A protein surface that mixes acidic side chains with aromatic rings and prolines asks two things of a binder. Carboxylates need polar partners to replace the water they lose, while nonpolar patches need a close fit in shape. Such a site, built from helices, strands and loops, lay on an antibiotic biosynthesis monooxygenase from Labrenzia sp. OB1, and the binder was an antibody Fv. Every structure here was predicted, and every statement about binding was inferred from those predictions without measurement.

The target, possibly a single domain of the protein: MPSSLFIFAEIKPKPEHFKDAQKAIIGILDQTRAESGCRSFKLFEAPDQDTLYLFEEWQDQDALDQHHAQPYTSAVFKAYEGWLAQPPHILPLHGVK

The starting Fv: VH: QVQLVQSGAELKKPGSSVKVSCKASGYTFTLYYMNWVKQAPGQGLEWIGRISPSKGKTHYNQDFKDKATLTVDKSTNTAYMELSSLRSEDTAVYYCARSEYNKTPDWGQGTLVTVSS VL: DIQMTQSPSTLSASVGDRVTITCKASENIHFFLSWYQQKPGKAPKLLIYGASSLYTGVPSRFSGSGSGTDFTLTISSLQPDDFATYYCGQTKSKPATFGQGTKVEVK

Here is the predicted structure of the unmutated complex.
Amino acid sequence: MPSSLFIFAEIKPKPEHFKDAQKAIIGILDQTRAESGCRSFKLFEAPDQDTLYLFEEWQDQDALDQHHAQPYTSAVFKAYEGWLAQPPHILPLHGVK
Amino acid sequence: QVQLVQSGAELKKPGSSVKVSCKASGYTFTLYYMNWVKQAPGQGLEWIGRISPSKGKTHYNQDFKDKATLTVDKSTNTAYMELSSLRSEDTAVYYCARSEYNKTPDWGQGTLVTVSS
Amino acid sequence: DIQMTQSPSTLSASVGDRVTITCKASENIHFFLSWYQQKPGKAPKLLIYGASSLYTGVPSRFSGSGSGTDFTLTISSLQPDDFATYYCGQTKSKPATFGQGTKVEVK
């Protein structure tokens, strides 16, 4: 199996902006999943709706960088400057087996 | 444990070239950029460029695009930087560094390149 | 290119002091800012990434704050091991660029 770069992201919006933050990522799901370097891109929310989680799988770091350079992704980063309670926590992961 | 082990110090004459190696271990070499950074004596850090090992795709600081050439050998998990047409201002310690999304956690021990007439 | 300006260039301090180093970017870099420690003859060591995230194994007396253009590294109680040169670096835009460094030395 070819190796993947896995990303787990924890996003903590300000309470008044949780729905805004969630909607922004929902709006880029189709475009993101269509990127040739994207192997998986899944959005989750904590049950008490205080945190968003992304589980992502990319071909490599360059594929992830190309995703971040897309106008639609940049727009999300820009909007998040005012919406997040703290910077996103991004955790690169490796598959086990 | 991630390790980046660089080749030894080099003493070179002006006009020659040098190739510095950086052997990587402890992680999947093809997933992450390898960066190269220059530090001239008593000076700060200057980014030279990076290479994506999987496809050999490079990006150079414009100041180094005619000076440095970055390559990899995936079979040995080794990155290389070649400096051409060496001049005295190329005297520096050169580091390789592995970067992830928003951090550069792993650095080689550095390779001193001295250019003297 | 994004210019990174650190202050001060040199700082004299004693063990136990609170030390603050600032870094200013010429353009908005959001939170794409790291702090590094370097001792003579050694490679830089990552301390802080993402403006405020503490790297694994770094003592909790180190902290980072800021976003956009103005960033701060704080050492809450300076220890003997902390005398070193500190650099900020940005990865928002290529080329990656670094501040000119801040030397923290014994008072």

Heavy- and light-chain residues carry the prefixes H: and L:, and target residues carry none. Numbering is sequential along each chain and follows no antibody scheme.

At the outset, the heavy chain faced the acidic stretch of Asp60, Asp62 and Asp65, and its CDR-H3 reached Leu64, His68, Ile90 and Pro92. The light chain met Glu81, Pro87 and Pro88 through CDR-L1. Each round made one swap in the running best and was judged against it.

The first round changed H:tyrosine 32 to arginine in CDR-H1, where the tyrosine had rested on Leu5 and hydrogen-bonded to His94. By the model, the variant was more likely to bind, and it became the running best. Arginine gave up Leu5 but kept a hydrogen bond to His94 and lay against it. Elsewhere, H:Arg50 gained a salt bridge to Asp62 and L:Phe31 reached Phe77, while H:Leu31 and H:Tyr33 lost hydrogen bonds. A flexible polar side chain may have let the Fv settle more comfortably than a rigid ring did.

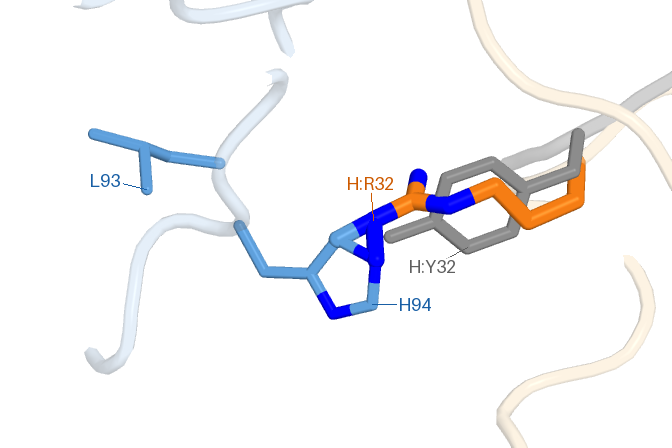
H:tyrosine 32 to arginine near Leu93 and His94, with the old binder laid onto the new pose, the old side chain gray, the new one orange and target residues blue. The close-ups each come from a single predicted structure, whose polar contacts are dashed; a bond that most other predictions lack is treated as absent in the text.

Round two took L:phenylalanine 31 to tryptophan. This CDR-L1 ring had lain against Phe77, Tyr80, Glu81, Pro87 and Pro88. The model made binding less likely, and phenylalanine stayed. Tryptophan kept the aromatic and proline neighbors but lost Glu81, suggesting that the larger indole fitted this niche less neatly.

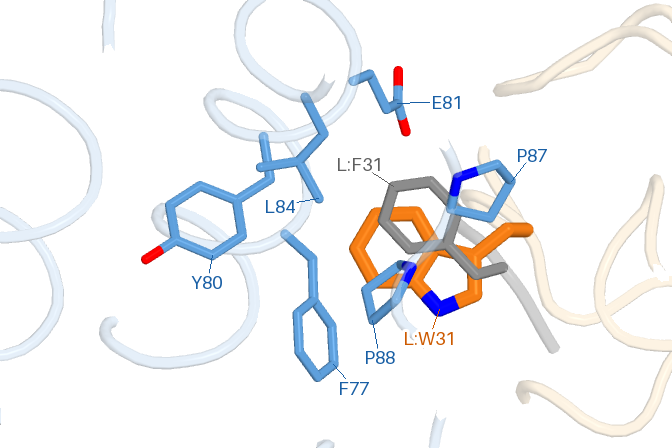
L:phenylalanine 31 to tryptophan among Phe77, Tyr80, Glu81, Pro87 and Pro88.

Next came H:glutamate 100 to tyrosine, at a CDR-H3 position that leaned on Pro92. This variant was less likely to bind, by the model, and was dropped. Tyrosine also leaned on Pro92 and found no further partner. Aromatic rings often pair well with proline, so the contacts left the decline unexplained.

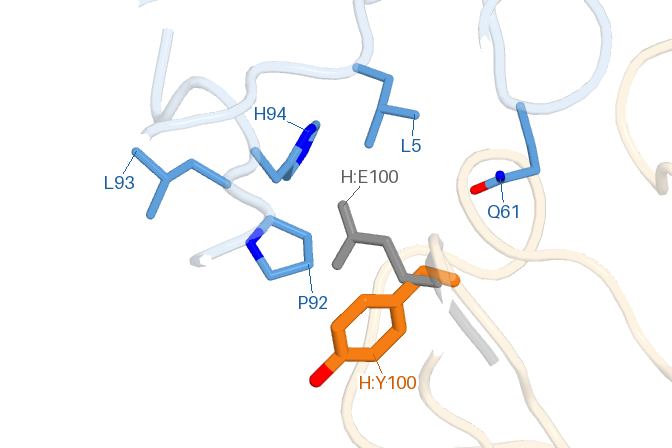
H:glutamate 100 to tyrosine beside Pro92, Leu93 and His94.

In round four the swap was H:tyrosine 33 to methionine, in CDR-H1, where the ring then sat against Gln61. The modelled likelihood of binding was essentially unchanged, and the running best kept its tyrosine. Methionine made the same contact, so a bulky, largely nonpolar side chain seemed sufficient in that pose.

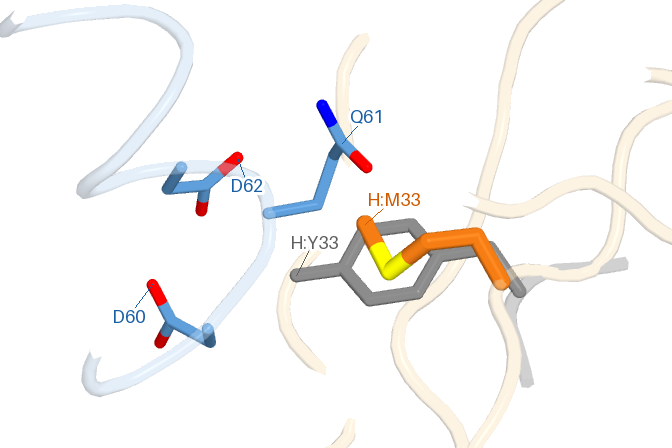
H:tyrosine 33 to methionine next to Asp60, Gln61 and Asp62.

Round five changed L:histidine 30 to arginine. The imidazole, in CDR-L1, had touched Phe77 and Lys78 and formed a hydrogen bond with Glu81. Binding became far less likely in the model, and the swap was discarded. No reliable pose emerged, so new contacts could not be read. Although arginine can pair with glutamate, its length and its charge close to Lys78 may have unsettled a spot suited to a compact polar ring.

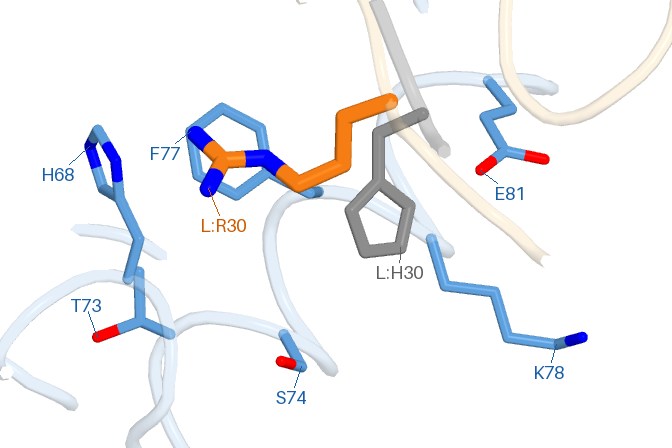
L:histidine 30 to arginine near Phe77, Lys78 and Glu81, with the variant laid onto the earlier design's pose.

The sixth round turned H:lysine 103 to arginine, at another CDR-H3 position bordering Pro92. The model rated this design more likely to bind, making it the new running best. Arginine still touched Pro92, and the differences lay farther off. L:Tyr49 now hydrogen-bonded to the backbone of Ile90, L:Ser53 to His89 and H:Tyr33 to Asp65, while the salt bridges of H:Lys57 to Asp62 and L:Lys94 to Asp65 disappeared. The broad guanidinium group perhaps helped seat the Fv along the target's strand.

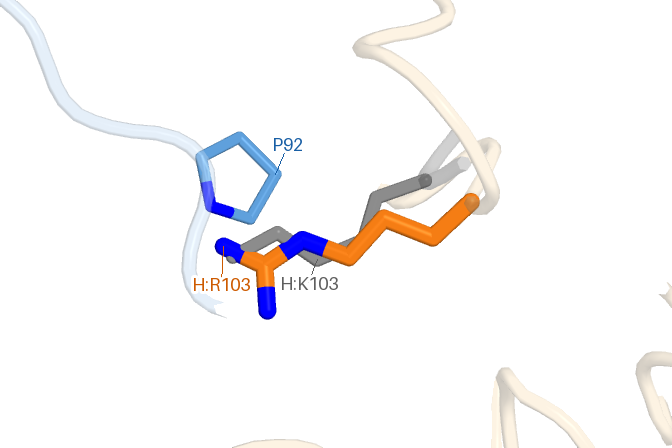
H:lysine 103 to arginine beside Pro92.

Round seven tried H:serine 52 to tyrosine in CDR-H2, where serine had no lasting contact with the target. The result was less likely to bind, by the model, so serine remained. The ring reached Asp60 and H:Lys57 regained Asp62, but H:Tyr33 lost its bond to Asp65. Pressing a ring against an aspartate may have cost more in displaced water than it returned.

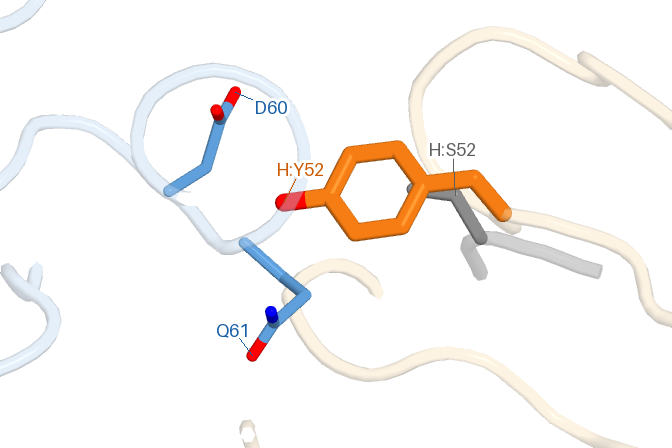
H:serine 52 to tyrosine near Asp60 and Gln61.

In round eight, L:glycine 50 to alanine added a methyl group to a CDR-L2 position that had only grazed Pro87 and Pro88. The predicted chance of binding fell, and glycine was retained. Alanine met Ile90, L:Tyr49 reached Pro92, and L:Ser53 traded its bond to His89 for one to the Ile90 backbone. Even a methyl group appeared to shift the loop along the strand, though glycine's backbone freedom might also have mattered.

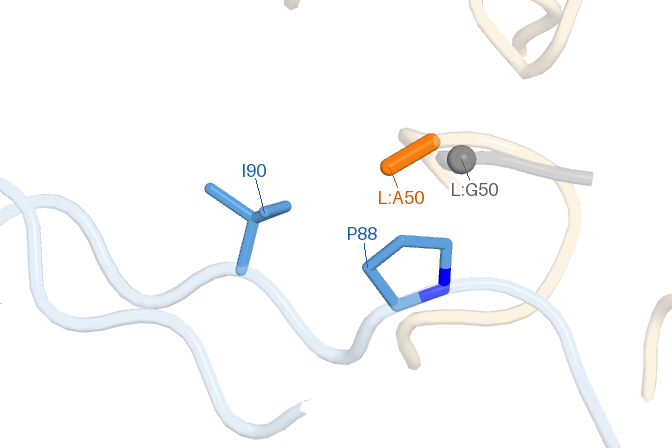
L:glycine 50 to alanine beside Pro88 and Ile90.

Round nine changed H:arginine 32 to phenylalanine. By then the arginine made only glancing contact with Leu5, Leu93 and His94. The model judged the variant far less likely to bind, and arginine stayed. Phenylalanine settled on Leu5, H:Leu31 recovered its backbone hydrogen bond with Gln61, and L:Lys94 bridged to Asp65. These gains did not explain the fall. Both tyrosine and phenylalanine had engaged Leu5 and trailed arginine, hinting that a ring here favored a poorer overall seating.

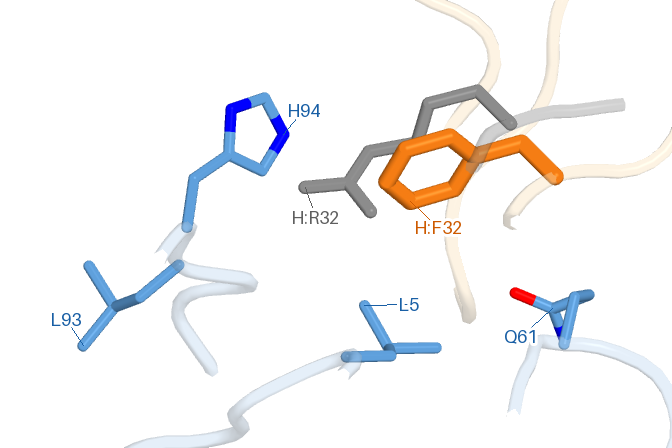
H:arginine 32 to phenylalanine near Leu5, Leu93 and His94.

The tenth round took L:phenylalanine 31 to asparagine, replacing the ring that lay among Phe77, Tyr80, Glu81, Pro87 and Pro88. Predicted binding was far less likely, and the swap was abandoned. The model could not place the variant with confidence. A small polar amide probably could not cover this largely nonpolar patch, which, given the tryptophan result, seemed selective for both size and character.

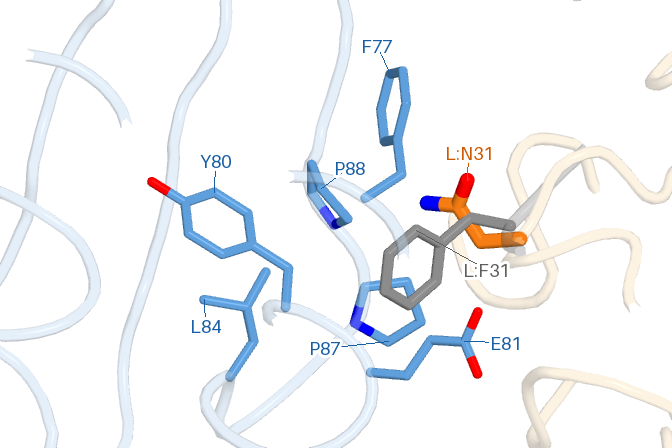
L:phenylalanine 31 to asparagine near Phe77, Tyr80, Pro87 and Pro88, with the variant laid onto the earlier design's pose.

Round eleven changed L:lysine 92 to arginine in CDR-L3, where lysine had found no consistent target partner. This design was more likely to bind, by the model, and took over as the running best. Arginine hydrogen-bonded to Ser74 and the backbone of His68. H:Lys57 regained Asp62, while H:Tyr33 lost its bond to Asp65 and H:Tyr101 left His68. With charge unchanged, the benefit plausibly came from guanidinium's longer reach and its ability to donate hydrogen bonds in several directions.

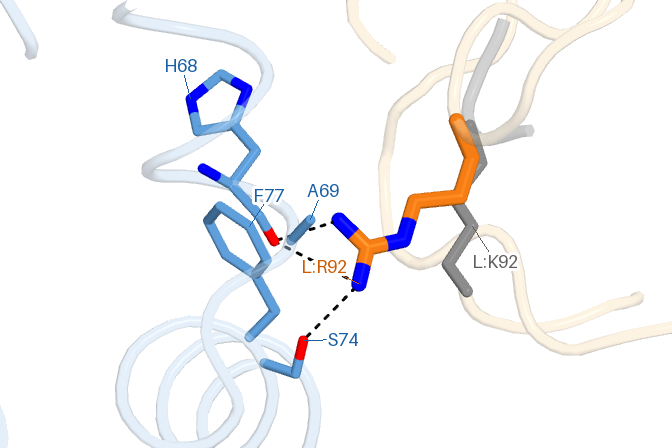
L:lysine 92 to arginine near His68, Ala69, Ser74 and Phe77.

Round twelve repeated L:phenylalanine 31 to tryptophan on this background, in which the ring touched Tyr80, Glu81, Pro87 and Pro88. The model found it far less likely to bind, and phenylalanine again stayed. Tryptophan gained Phe77 but lost Glu81. In the heavy chain, H:Tyr33 recovered Asp65, H:Tyr101 exchanged Pro92 for His68, and H:Arg50 lost Asp62. The extra bulk may have displaced the Fv enough to disturb distant contacts.

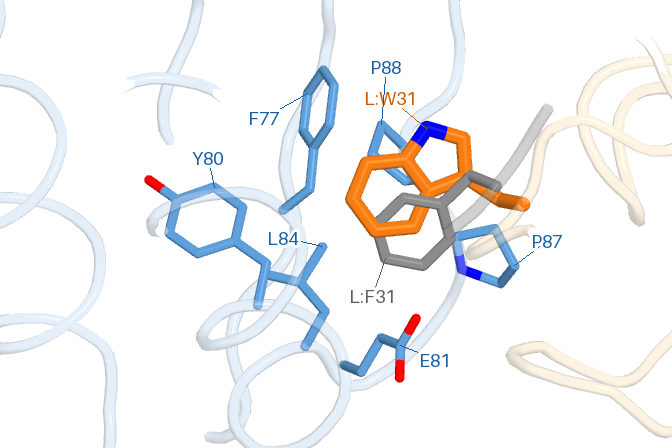
L:phenylalanine 31 to tryptophan among Phe77, Tyr80, Glu81, Leu84, Pro87 and Pro88.

In round thirteen the swap was L:asparagine 28 to lysine, at a CDR-L1 residue hydrogen-bonded to Glu81. Binding was less likely according to the model, so asparagine was kept. Lysine formed a salt bridge with Glu81, and H:Tyr33 and H:Tyr101 regained Asp65 and His68 respectively, but H:Arg50 lost its bridge to Asp62. An ion pair made by a floppy side chain near Lys78 was perhaps worth less than the short, neutral bond it replaced.

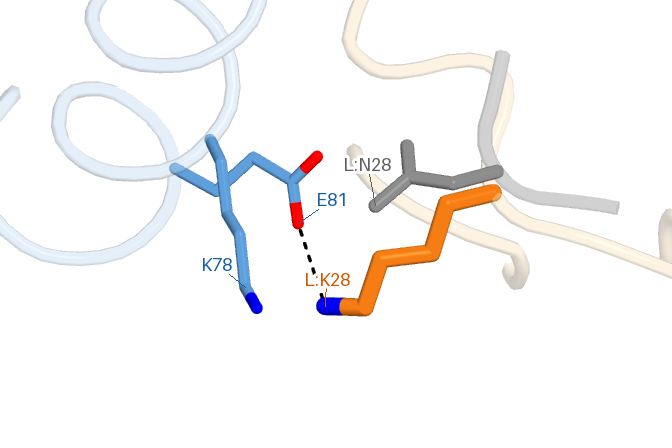
L:asparagine 28 to lysine near Lys78 and Glu81.

Round fourteen changed L:phenylalanine 32 to arginine, where the CDR-L1 ring had rested against His68 and Phe77. The variant came out less likely to bind in the model and was set aside. Arginine merely brushed His68 and left Phe77. H:Tyr33 gained hydrogen bonds to Gln61 and Asp65, but H:Arg50 lost Asp62 and H:Tyr101 lost Gln61. The likely cost was the loss of contact between rings, with no acidic partner to compensate.

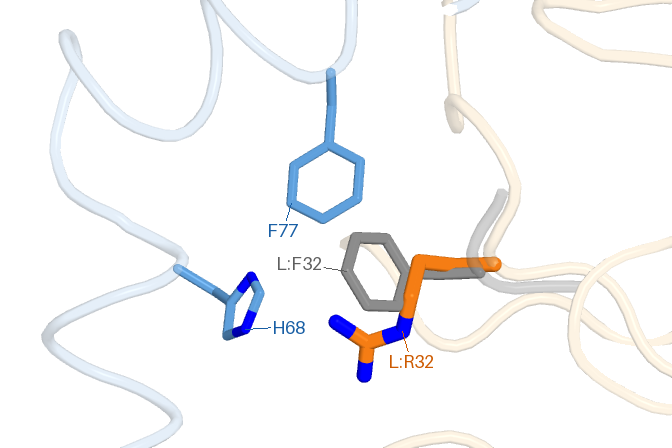
L:phenylalanine 32 to arginine beside His68 and Phe77.

Round fifteen took L:serine 52 to alanine, a CDR-L2 position touching Pro87. The model saw about the same likelihood of binding, and serine stayed. Alanine touched Pro87 too, suggesting that the hydroxyl contributed little.

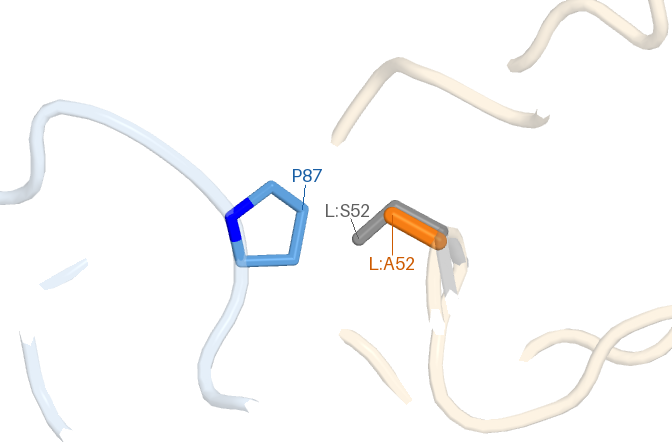
L:serine 52 to alanine beside Pro87.

The best design overall was the one from round eleven, carrying H:Arg32, H:Arg103 and L:Arg92. By the model, it was far more likely to bind than the starting Fv, and its interface was predicted with confidence.

Its sequence: VH: QVQLVQSGAELKKPGSSVKVSCKASGYTFTLRYMNWVKQAPGQGLEWIGRISPSKGKTHYNQDFKDKATLTVDKSTNTAYMELSSLRSEDTAVYYCARSEYNRTPDWGQGTLVTVSS VL: DIQMTQSPSTLSASVGDRVTITCKASENIHFFLSWYQQKPGKAPKLLIYGASSLYTGVPSRFSGSGSGTDFTLTISSLQPDDFATYYCGQTRSKPATFGQGTKVEVK

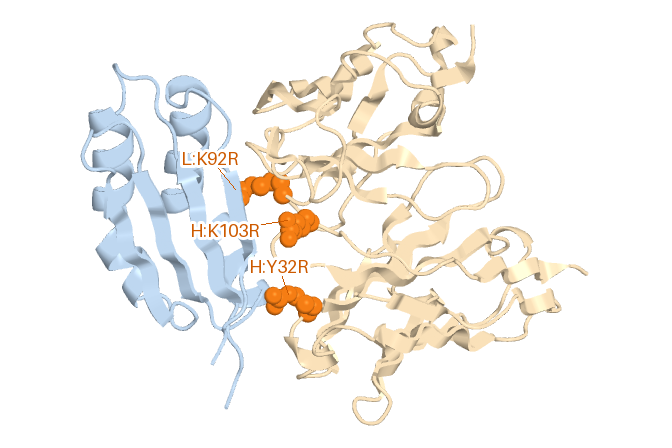
The whole final complex, with the target pale blue, the binder pale orange and side chains that differ from the start as orange spheres.

Taken together, the predictions favored a ring-rich CDR-L1 over the patch around Phe77, Tyr80, Pro87 and Pro88. That meant phenylalanine at L:31 and L:32, with compact hydrogen-bonding partners for Glu81 in L:Asn28 and L:His30. Arginine was preferred at H:32, at H:103 beside Pro92, and at L:92, where it reached His68 and Ser74. The favored pose also matched the aspartates with H:Arg50, H:Lys55, H:Lys57 and L:Lys94, and laid H:Tyr101 on Ile7, Leu64, Ile90 and Pro92, although those positions were never varied. Methionine was tolerated at H:33 and alanine at L:52. The predictions went against long positive side chains at L:28, L:30 and L:32, a larger ring or a small amide at L:31, aromatic rings at H:32, H:52 and H:100, and even an added methyl group at L:50.